Q: The target is the type VII secretion integral membrane protein EccD from Eggerthella.

Target sequence: MRDEILVNVLLPATREAYDLWVPSALTVREASLLIARALASRAPARPDVVRGNALMSEDTGSLIDPSRVIGDIGLPHRARLVLV

Starting minibinder: MKEIVRELDRLGGEIEREKNPKRRRRLKIKFSQILVRFIRVFKAKVFYSGDVEEVFRKYSDEIEKTREIIERVRPYFGPEDVFVLEIFYEFFFN

Predicted structure:
Amino acid sequence: MRDEILVNVLLPATREAYDLWVPSALTVREASLLIARALASRAPARPDVVRGNALMSEDTGSLIDPSRVIGDIGLPHRARLVLV
Amino acid sequence: MKEIVRELDRLGGEIEREKNPKRRRRLKIKFSQILVRFIRVFKAKVFYSGDVEEVFRKYSDEIEKTREIIERVRPYFGPEDVFVLEIFYEFFFN
């Protein structure tokens, strides 16, 4: 079991994508917040960090249930995600 | 954003009328994708404005109409997919 997985996360507003290592023990909700905070230092500030963030799988075009655990989803290496 | 709400309204009506479970499931997926588009467009407007409260005020009618549509279709969503509707509430009404 790997402790972290690599994901590629697209920020729609800037159209930039970033490769990030995400702890596999996090829920999707926790991962989305961690990703948002990590990327805030690289992109213009996100004005609404207190609202929710969600992850979408680019390959399926579907939101990922925020209660699922990252390591249990079966994401491929360098899974392509969108931070919504 | 009014166009996105019109599409959600149209899909909501289709979901309500559809009797075939497989076709209804496909409609729910499409509805969910359009709902995500609403959120993405809204967040882009917040990003470029820099004033989240102004954007909420400007699009308050679209937000409320979308909530109404969601409540109409909610009975057709179950444990496997209702989280999509809850993400909308969490973002706009939490």

A: All structures and effects on binding here are a prediction model's estimates, presumably reasonable but not measured.

Q: What does the binder mutation I39->F do?

A: I39, on helix 2, rests against target V84. The variant is a poorer predicted binder than the start, which remains the baseline. No reliable binding pose emerges, perhaps because the ring is too bulky here.

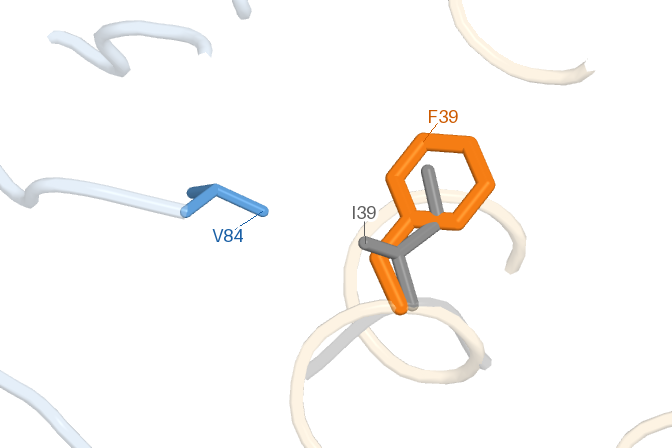
I39->F overlaid on the earlier pose near target V84, with the old side chain gray, the new one orange and target residues blue. Dashes in these pictures mark polar contacts in a single prediction; the description keeps to bonds found in a majority of the models.

Q: What about F91->W?

A: F91, on helix 4, touches target R51 and G52, and its backbone hydrogen-bonds to R51. The mutation is predicted to be harmful. The binder cannot be placed with confidence, so crowding by the larger ring is only a guess.

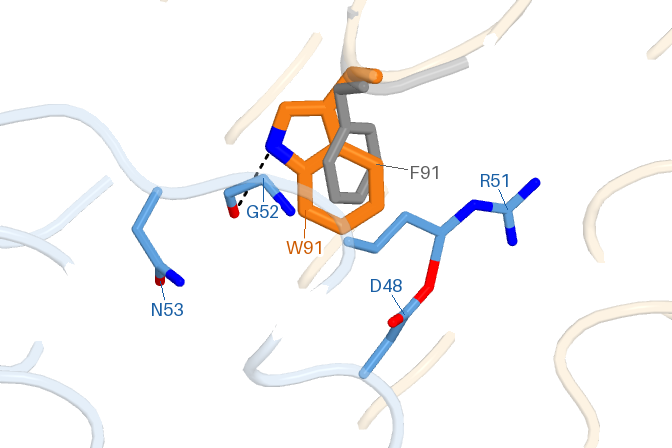
F91->W near target D48, R51, G52 and N53.

Q: And R40->I?

A: R40, on helix 2, lies against target P12 and V84. The predicted effect is positive, and I40 joins the baseline. Isoleucine keeps both contacts, while binder A44 now reaches target A13. This nonpolar patch probably suits a hydrocarbon better than a long, charged side chain.

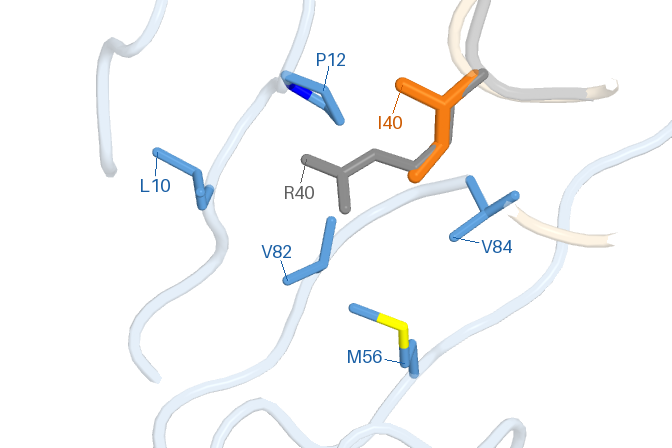
R40->I near target P12, M56 and V84.

Q: How does K43->Y fare?

A: K43, on helix 2, hydrogen-bonds to the backbone of target G52 and V84 and leans on V84. Tyrosine is strongly disfavored by the calculation. It yields no trustworthy pose; presumably a rigid ring cannot replace a flexible chain whose amine reaches backbone oxygens.

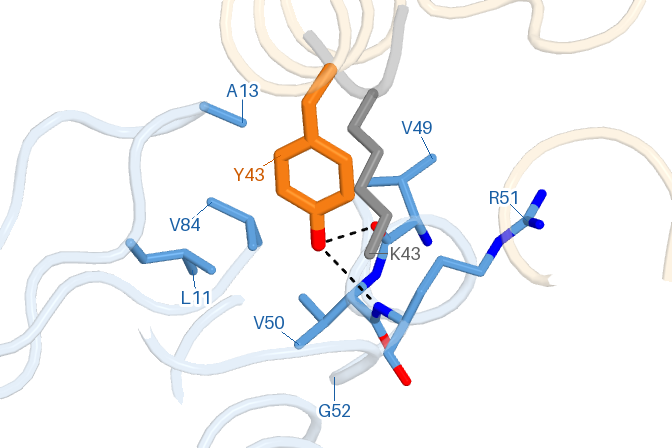
K43->Y near target V50, G52 and V84.

Q: What happens with F83->Y?

A: F83, on helix 4, covers target L63, I64, D65 and P66. The mutation is predicted to be harmless but brings no gain, so F83 stays. Tyrosine keeps those contacts and hydrogen-bonds to the L63 backbone, which may just repay the cost of taking its hydroxyl out of water.

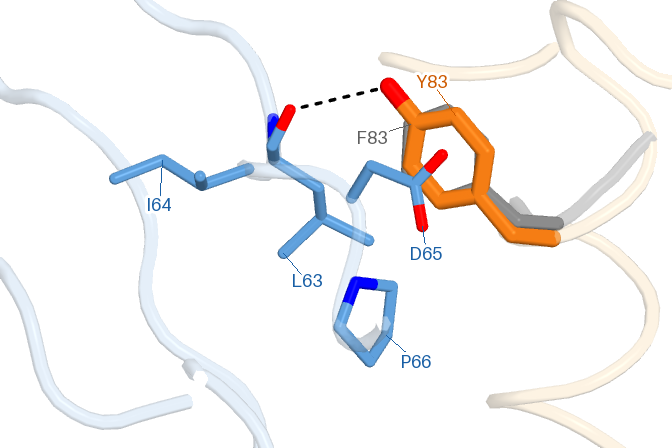
F83->Y beside target L63 through P66.

Q: And I87->F, a turn along that helix?

A: I87 contacts target A54 and P66. This variant is a better predicted binder and becomes the baseline. The ring meets target N53, A54, L63 and V84, apparently filling the space more completely. Elsewhere, binder Q33 gains hydrogen bonds to target S62 and the T60 backbone, and binder I40 reaches target M56.

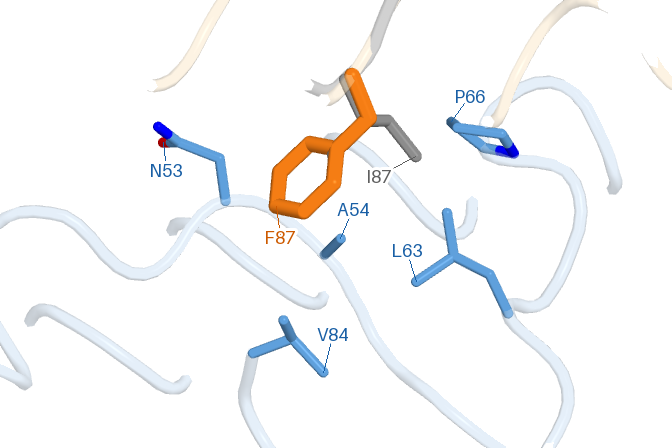
I87->F among target N53, A54, L63, P66 and V84.

Q: What does F83->H do?

A: F83 still spans target L63 through P66. Histidine is predicted to destabilize the complex. It hydrogen-bonds to the L63 backbone but loses I64, and the binder's Q33 bonds and I40's contact with target M56 disappear. A smaller, more polar ring probably covers this stretch less well.

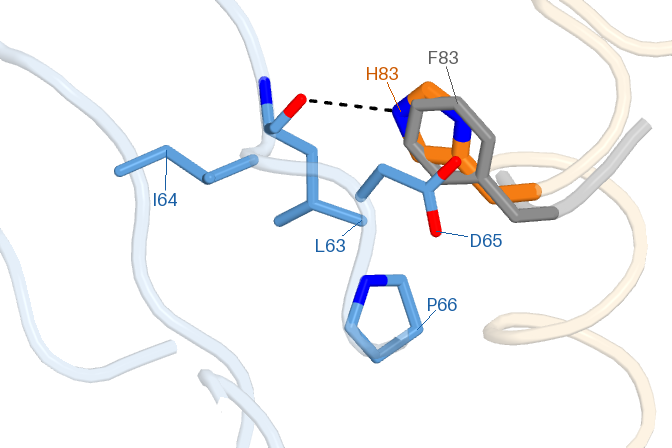
F83->H beside target L63 through P66.

Q: How about F47->R?

A: F47, on helix 2, sits against target A13, T14, R46 and D48. The predicted effect is strongly negative. Arginine keeps these neighbors but brings its positive charge close to target R46, a likely source of repulsion. Binder K43 and Y48 also lose hydrogen bonds to the target backbone at D48 and A13, respectively.

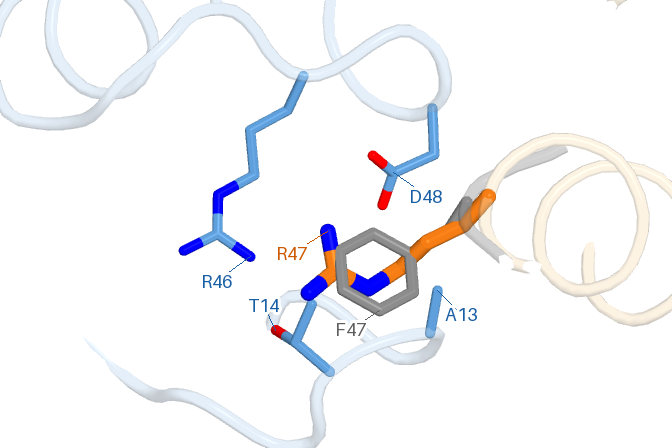
F47->R near target A13, T14, R46 and D48.

Q: And F91->V?

A: In this baseline, F91 lies against target R51 and bonds to it through the binder backbone. Valine is favored by the calculation and is carried forward. It touches target G52, while binder K43 and V46 gain target V50 and binder F47 gains target P44. Some contacts with target M56 and D48 go, but the smaller side chain may let the neighboring loop settle better.

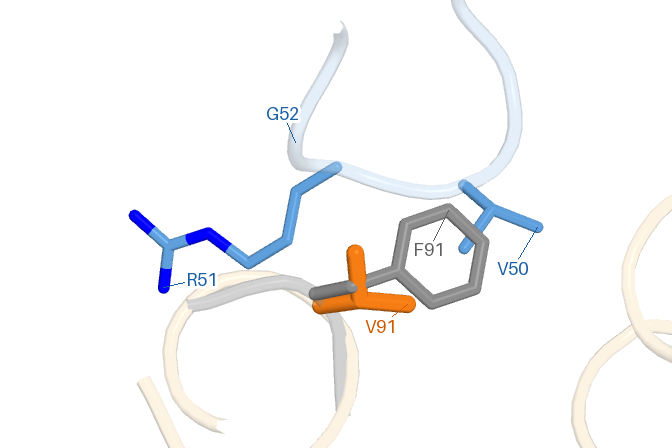
F91->V beside target V50, R51 and G52.

Q: What comes of F83->N?

A: F83 lies across target L63 through P66. This variant is a far poorer predicted binder. Asparagine reaches only P66, and binder Q33 loses target G61 and S62. Together with tyrosine and histidine, this suggests the site needs a large, mostly nonpolar ring.

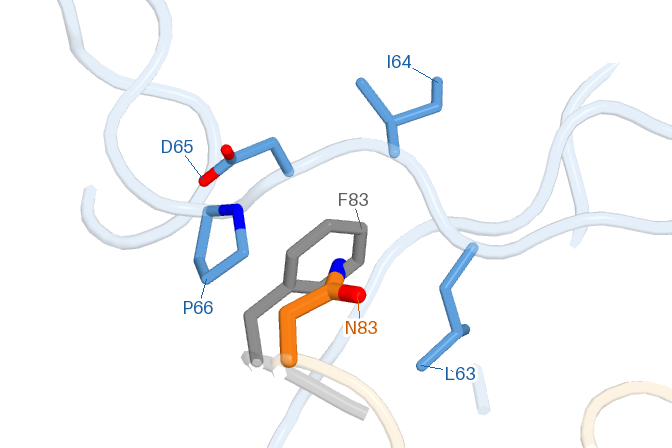
F83->N beside target L63 through P66.

Q: What about the reversal F87->I?

A: F87 now touches target G52, N53, A54, L63 and V84. Going back is predicted to be harmful. Isoleucine holds only A54 and L63, and binder Q33 loses target T60, G61 and S62, suggesting that the ring also helps seat helix 2.

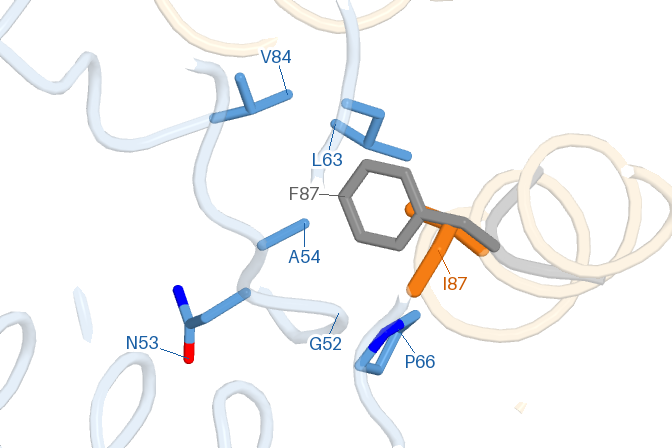
F87->I among target G52, N53, A54, L63 and V84.

Q: And V55->T?

A: V55, on helix 3, has no lasting contact with the target. The predicted effect is neutral, and the baseline stands. Threonine makes none either, which probably explains the indifference.

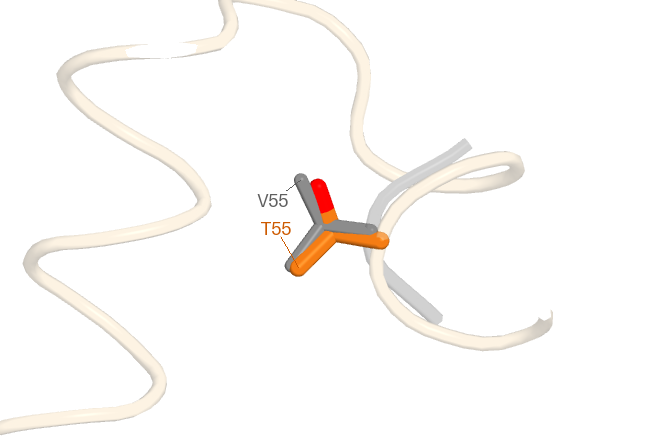
V55->T, with no target residue close enough to draw.

Q: How does V91->A compare with the baseline?

A: V91 rests on target G52. The calculation disfavors alanine. It only grazes target V50 and R51, and V50 trades its contact with binder V46 for binder F42. Position 91 seems to suit an intermediate size, with alanine too small and the aromatic rings too large.

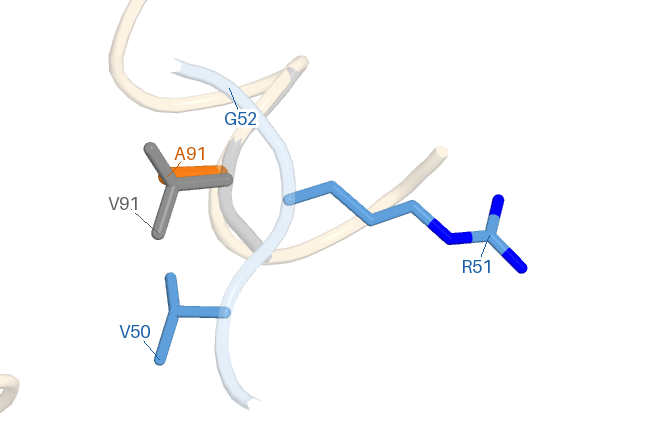
V91->A beside target V50, R51 and G52.

Q: What does V46->Y do?

A: V46, on helix 2, touches target V50. The mutation is predicted to destabilize the complex. Tyrosine finds no steady partner, binder K43 loses V50, and the backbone of binder N94 loses its hydrogen bond to target R51. The ring may not fit against this loop.

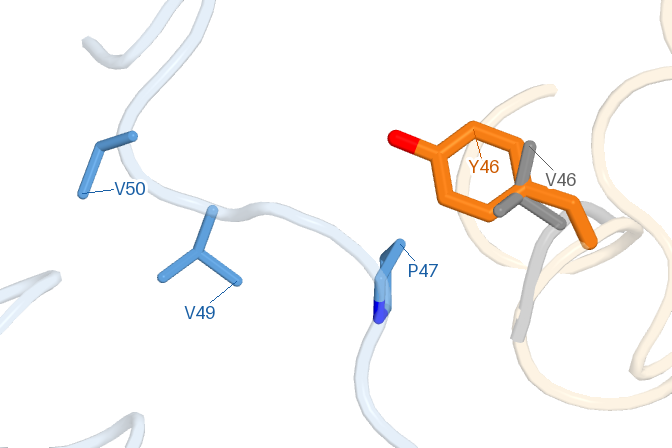
V46->Y near target P47, V49 and V50.

Q: And V5->A?

A: V5, on helix 1, makes no persistent target contact. The mutation is predicted to be harmless, without benefit, and is not kept. Alanine likewise stays clear of the target, the likely reason little changes.

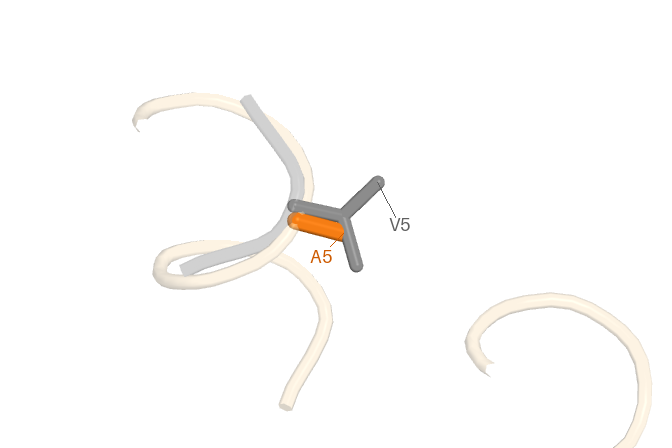
V5->A, with no target residue near enough to show.

Q: What about V36->T?

A: V36, on helix 2, meets target L63 and V84. Predicted binding is about unchanged, so the baseline keeps valine. Threonine retains only the V84 contact, but its similar branched shape may be enough.

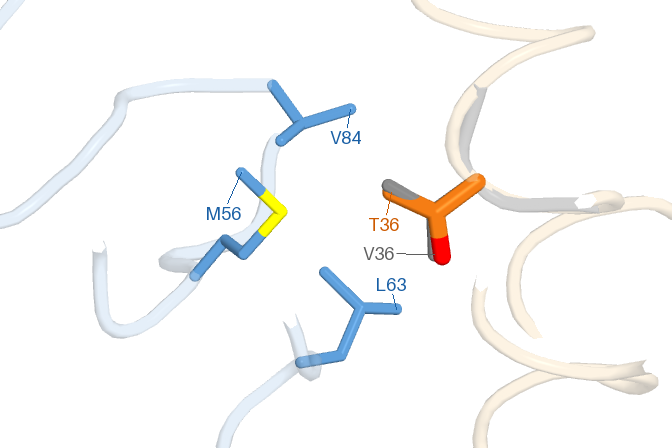
V36->T near target M56, L63 and V84.

Q: How does F87->S fare?

A: F87 bridges target G52, N53, A54, L63 and V84. The predicted effect is negative. Serine merely brushes L63, and binder Q33 again loses target T60 through S62. Like isoleucine, it probably leaves unfilled space that the ring occupies.

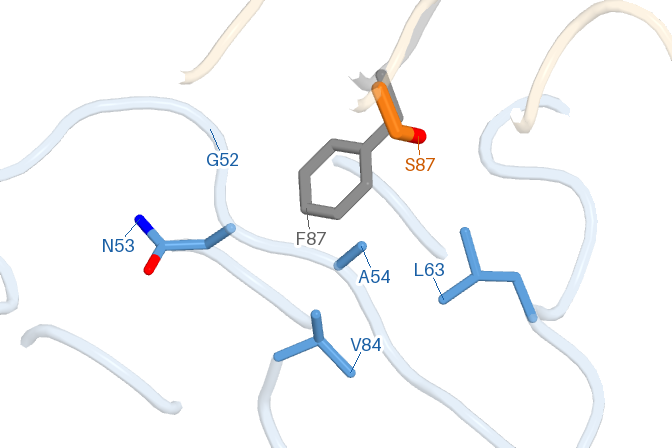
F87->S among target G52, N53, A54, L63 and V84.

Q: Which design is best overall?

A: The baseline carrying R40->I, I87->F and F91->V. It is a far better predicted binder than the start, with a confidently modelled interface.

Its sequence: MKEIVRELDRLGGEIEREKNPKRRRRLKIKFSQILVRFIIVFKAKVFYSGDVEEVFRKYSDEIEKTREIIERVRPYFGPEDVFVLEFFYEVFFN

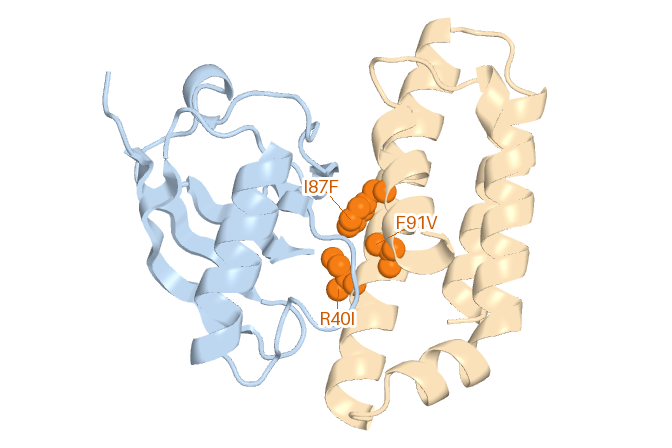
The whole final complex, with the target pale blue, the binder pale orange and side chains that differ from the start as orange spheres.

Q: What does this target want from a binder?

A: The predictions favor a largely nonpolar face on helices 2 and 4. On helix 4, that means phenylalanine or tyrosine at 83 over target L63 through P66, phenylalanine at 87 between target A54, L63 and V84, and a compact valine at 91 against target G52.

On helix 2, they favor isoleucines at 39 and 40 against target V84, valine at 46 beside target V50, and phenylalanine at 47 by target A13 and T14. Position 36 accepts valine or threonine. Polar groups complete the face: binder K43 bonds to the target backbone, as do binder Q33 and Y48, though no variant tests those two.

The calculation disfavors bulky rings at binder positions 39, 43, 46 and 91, smaller side chains at 83 and 87, alanine at 91, and a positive charge at 47, close to target R46.